Fitting a nanobody to ribosomal protein bL27

A surface rich in glycine offers a binder few side chains to grip. The site considered here, on large ribosomal subunit protein bL27 from Deinococcus radiodurans, mixed such stretches of bare backbone with hydrophobic strand residues and arginine-bearing loops. A partner therefore had to accommodate peptide groups, nonpolar surface and positive charge within a small area.

The target sequence was: MAHKKGVGSSKNGRDSNPKYLGVKKFGGEVVKAGNILVRQRGTKFKAGQGVGMGRDHTLFALSDGKVVFINKGKGARFISIEAAQTEVAAD

The starting binder, a nanobody of 116 residues, was: QLQLVESGGGLVQAGGSMRLSCAASGSADTYTDGWHRQAPGKQRELVAAIDDGSTQYDDSVKGRFTISRDNTKNTVYLQMNSLKVEDTAVYYCARYVLGGDVREYWGQGTQVTVSS

All structures and effects on binding were computed, not measured. Each round made one swap in the best design so far, called the template. Residues are numbered sequentially along each chain, not by an antibody scheme.

The first round changed glutamate 104 to isoleucine in the binder's CDR3 loop. The glutamate's contacts were unknown, because the starting design could not be placed reliably on the target. Carrying this swap, the binder formed a predicted interaction far stronger than that of the starting design, and it became the template. Ile104 rested against the target's Ala33 and Gly34. These small residues offer nothing to balance a carboxylate, so removing glutamate may have mattered as much as adding isoleucine, or more.

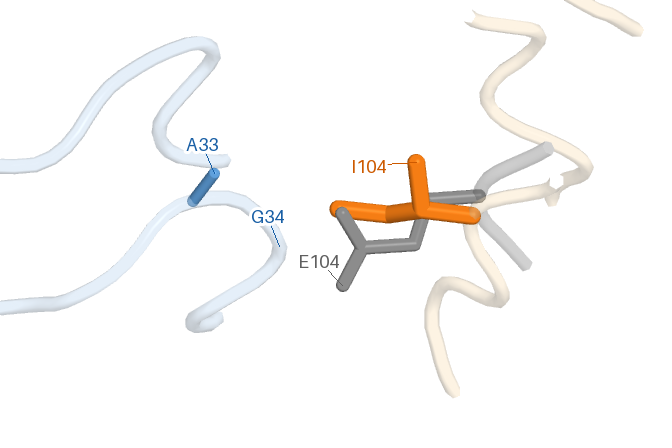
Glutamate 104 to isoleucine beside target Ala33 and Gly34, with the old side chain gray, the new one orange and target residues blue. Throughout, dashed lines are the polar contacts of just the one model drawn; the text follows the consensus of the predictions, so the two can differ.

The second round changed glutamine 56 to isoleucine in CDR2. The glutamine had hydrogen-bonded to the backbone of target Gly50 and Val51. Following the swap, the binder was predicted to bind more weakly, and the template was retained. Ile56 only grazed the target from Gly48 to Val51 and at Leu62. A hydrocarbon side chain cannot hydrogen-bond to peptide groups, a loss that probably outweighed new framework contacts near the target's C-terminus.

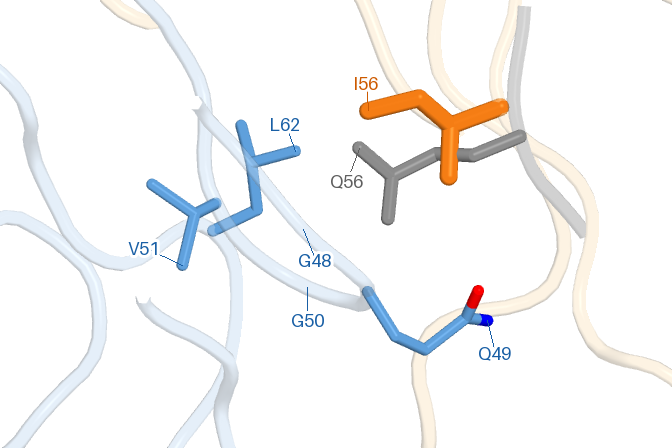
Glutamine 56 to isoleucine, with target Gly48, Gln49, Gly50, Val51 and Leu62.

Next came aspartate 29 to glutamate in CDR1, where the aspartate had just brushed target Arg55. The computed call was no real difference, so aspartate stayed. Glu29 made equally faint contact, suggesting that a longer reach added little to the same charge.

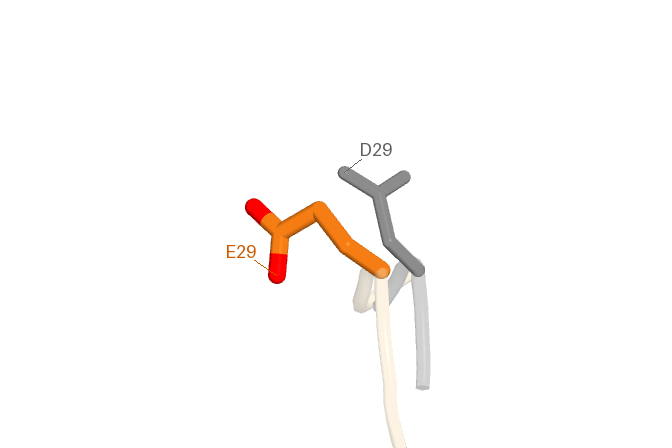
Aspartate 29 to glutamate, with no target residue near enough to be drawn.

The fourth round changed the neighboring threonine 30 to leucine. The threonine had lain against target Arg55. The variant's modelled affinity seemed about the same as the template's, and the swap was set aside. Leu30 leaned on the same arginine, apparently exchanging one modest contact for another.

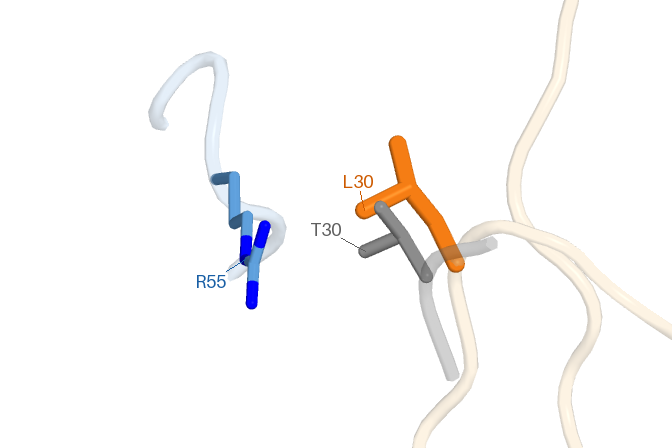
Threonine 30 to leucine, with target Arg55.

The fifth round changed glycine 100 to tryptophan in CDR3, where the glycine's backbone had hydrogen-bonded to target Arg39. With tryptophan, the binder formed a weaker predicted interaction than the template did, so glycine was kept. Trp100 preserved the hydrogen bond and reached target Arg14 and Asp15, but the binder's Leu98 lost contact with target Phe60. Replacing flexible glycine with a bulky residue may have shifted the loop away from that hydrophobic surface.

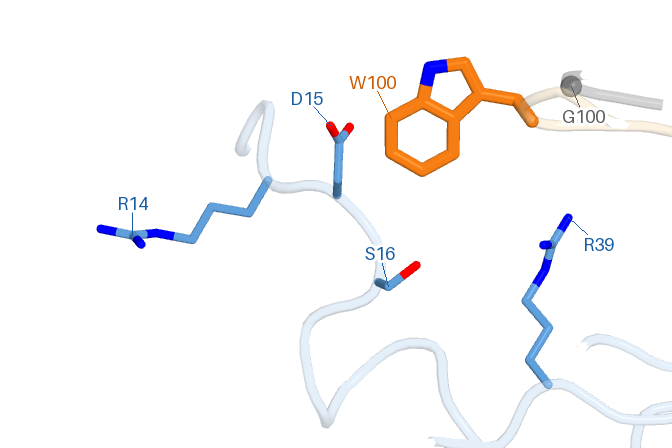
Glycine 100 to tryptophan, with target Arg14, Asp15, Ser16 and Arg39.

The sixth round changed threonine 32 to tryptophan in CDR1. The threonine had scarcely reached target Phe60 and Leu62. After this swap, the binder was expected to bind slightly more strongly, and it became the template. Trp32 lay against target Gly52, Phe60 and Leu62 and hydrogen-bonded to the backbone of Met53, while the binder's Ala49 also met Leu62. An indole combines a broad nonpolar face with an NH donor, which plausibly suited this mixture of hydrophobic side chains and accessible backbone.

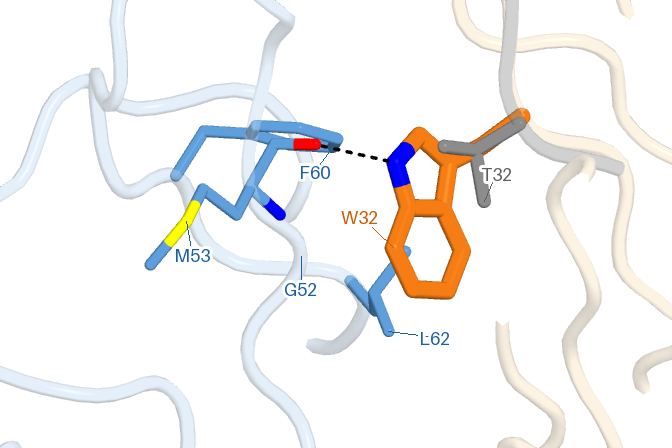
Threonine 32 to tryptophan, with target Gly52, Met53, Phe60 and Leu62.

The seventh swap was tyrosine 57 to glutamine in CDR2, where the tyrosine had used its backbone to hydrogen-bond to target Gln49. The verdict on predicted binding was essentially no change, and tyrosine remained. Gln57 made the same bond, consistent with a main-chain contact that depended little on the side chain.

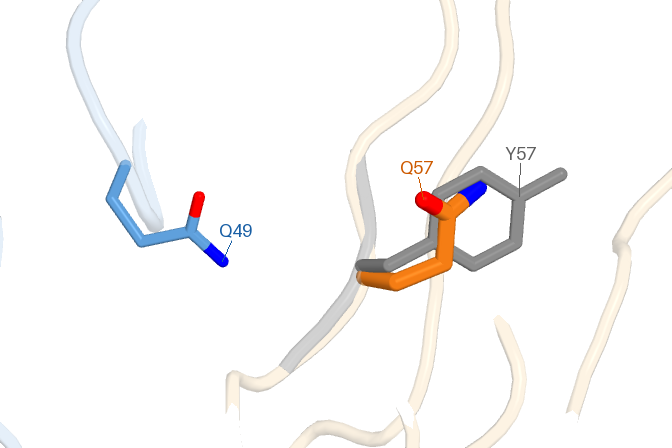
Tyrosine 57 to glutamine, with target Gln49.

The eighth round changed the binder's isoleucine 104 to phenylalanine. The isoleucine had covered target Ala33 and Gly34. The variant's predicted affinity appeared far lower than the template's, and it was discarded. Phe104 touched Ala33 alone, and the binder's Val102 also lost Gly34, although its Tyr96 gained that contact. The rigid ring may have been too large to sit so close to the target loop, but these small shifts did not fully explain the size of the drop.

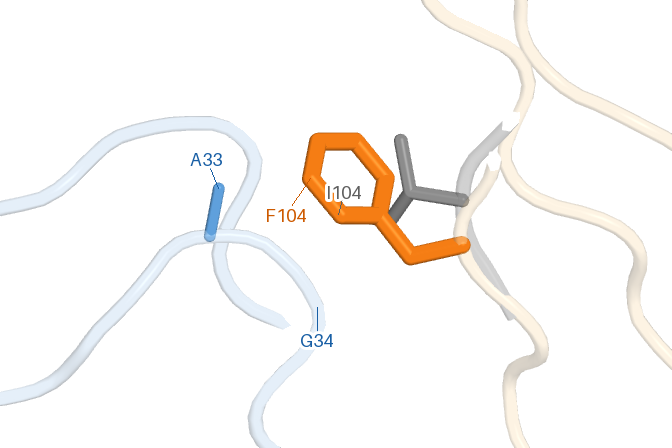
Isoleucine 104 to phenylalanine, with target Ala33 and Gly34.

The ninth round changed threonine 30 to tryptophan, again replacing the binder residue that rested on target Arg55. Bearing the larger side chain, the binder roughly matched the template in its computed interaction, and threonine stayed. Trp30 also rested on Arg55. As with leucine, extra nonpolar surface here seemed to offer no advantage.

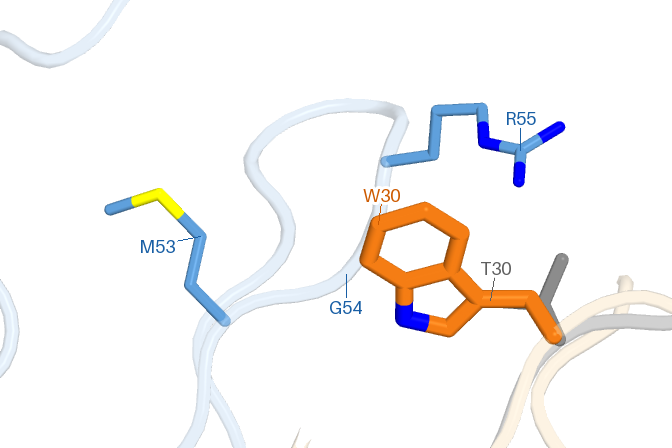
Threonine 30 to tryptophan, with target Met53, Gly54 and Arg55.

The tenth round changed the same threonine 30 to aspartate, at its contact with target Arg55. Following this swap, the binder was predicted to bind more strongly, and it became the template. Asp30 kept the packing and added a hydrogen bond to the arginine's backbone, while the backbone of the binder's Asp29 also bonded to Arg55. Since leucine and tryptophan had made no difference, the gain probably came from these polar contacts, perhaps helped by negative charge near the arginine.

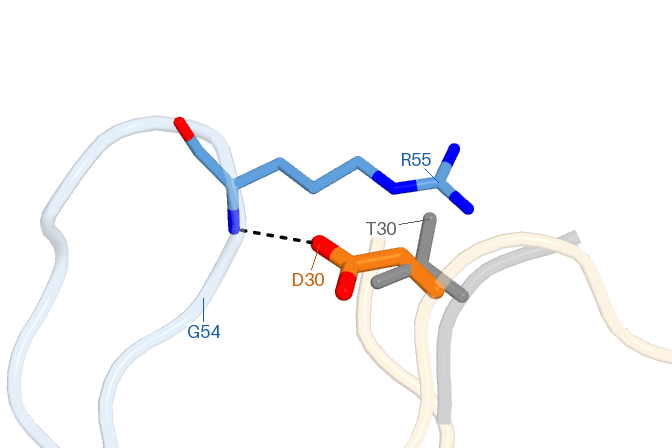
Threonine 30 to aspartate, with target Gly54 and Arg55.

The eleventh round changed valine 102 to isoleucine in CDR3, where the valine had contacted target Gly34 and Phe60. The prediction was a near tie, leaving valine in place. Ile102 kept those contacts and extended to target Ile36. However, the binder's Asp101 lost its salt bridge to target Arg39, and its His36 withdrew from target Leu62 and Ser63. Gains and losses may have cancelled.

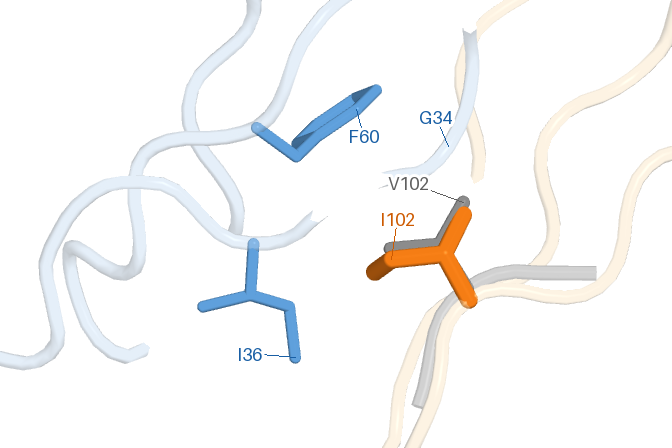
Valine 102 to isoleucine, with target Gly34, Ile36 and Phe60.

The twelfth round changed the binder's tryptophan 32 to valine. The tryptophan had spanned target Gly52, Phe60 and Leu62 and bonded to the Met53 backbone. Compared with the template, the variant seemed to have slightly lower modelled affinity, so tryptophan was retained. Val32 reached only Phe60, and the binder's Asp30 came close to the like-charged target Asp56. Valine resembles threonine in size, and both results suggested that a short side chain left this patch underused.

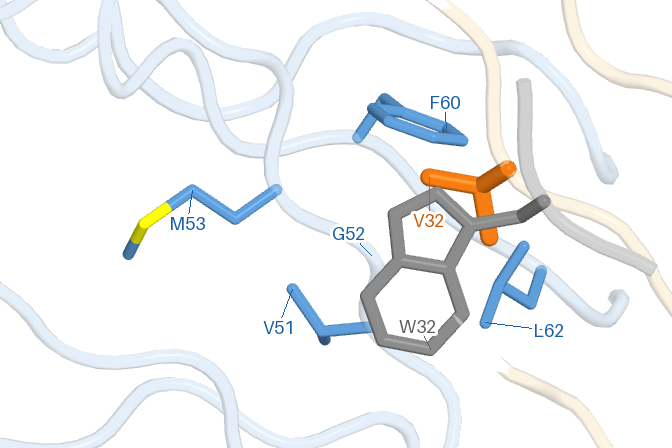
Tryptophan 32 to valine, with target Val51, Gly52, Met53, Phe60 and Leu62.

The thirteenth round changed the binder's aspartate 29 to threonine. In this template, the aspartate engaged target Arg55 through both a salt bridge and a backbone hydrogen bond. Carrying threonine, the binder formed a predicted interaction about equal to the template's, and the swap was not adopted. Thr29 kept the backbone bond without the salt bridge, implying that the charge pair contributed little or was offset by new packing elsewhere.

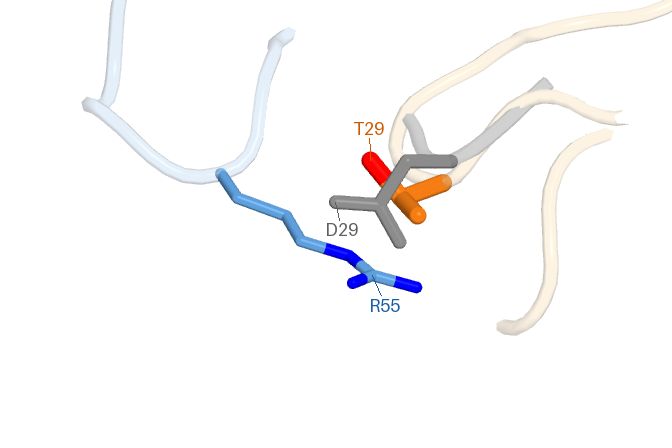
Aspartate 29 to threonine, with target Arg55.

The fourteenth round changed isoleucine 104 to serine, at the binder's contact with target Ala33 and Gly34. Afterward, the binder was expected to bind about as strongly as before, and isoleucine stayed. Ser104 only skimmed those residues, but the binder's Tyr96 now lay against both and may have compensated. Considered alongside glutamate and phenylalanine, though these were tested in earlier backgrounds, serine suggested that avoiding negative charge and excess bulk mattered more here than hydrophobicity.

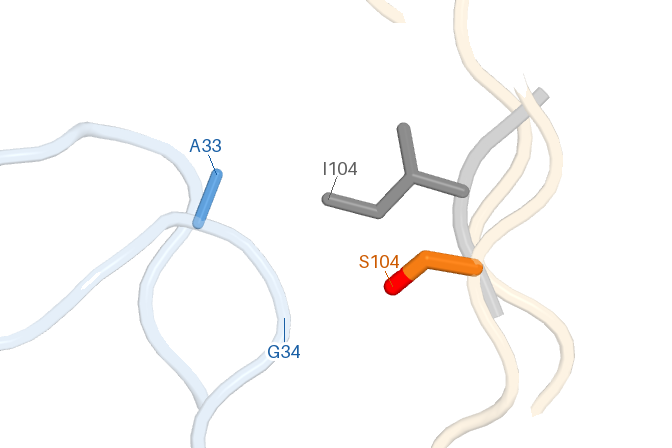
Isoleucine 104 to serine, with target Ala33 and Gly34.

The best design in the series combined glutamate 104 to isoleucine, threonine 32 to tryptophan and threonine 30 to aspartate. It ranked far above the start in predicted binding, and its interface was modelled with confidence.

Its sequence was: QLQLVESGGGLVQAGGSMRLSCAASGSADDYWDGWHRQAPGKQRELVAAIDDGSTQYDDSVKGRFTISRDNTKNTVYLQMNSLKVEDTAVYYCARYVLGGDVRIYWGQGTQVTVSS

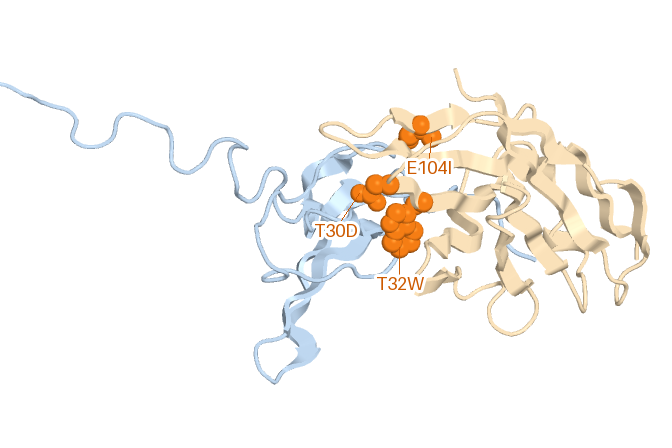
The whole final complex, with the target pale blue, the binder pale orange and the side chains that differ from the start as orange spheres.

Overall, the predictions favored a binder that paired with the target's backbone while covering its Phe60 and Leu62 patch. On the binder, this meant aspartate at position 30 beside target Arg55, glutamine at 56 for backbone hydrogen bonds and, by a slight margin, tryptophan at 32. Position 104 did best with an uncharged side chain of small or moderate size, either isoleucine or serine. The binder's His36, Leu46, Ala49, Tyr96 and Leu98 also lined the hydrophobic patch, and its Asp101 paired with target Arg39, but none of these was varied. Binder positions 29, 57 and 102 tolerated the swaps tried. The predictions argued against glutamate or phenylalanine at 104, tryptophan in place of Gly100, and trading the amide of Gln56 for a hydrocarbon.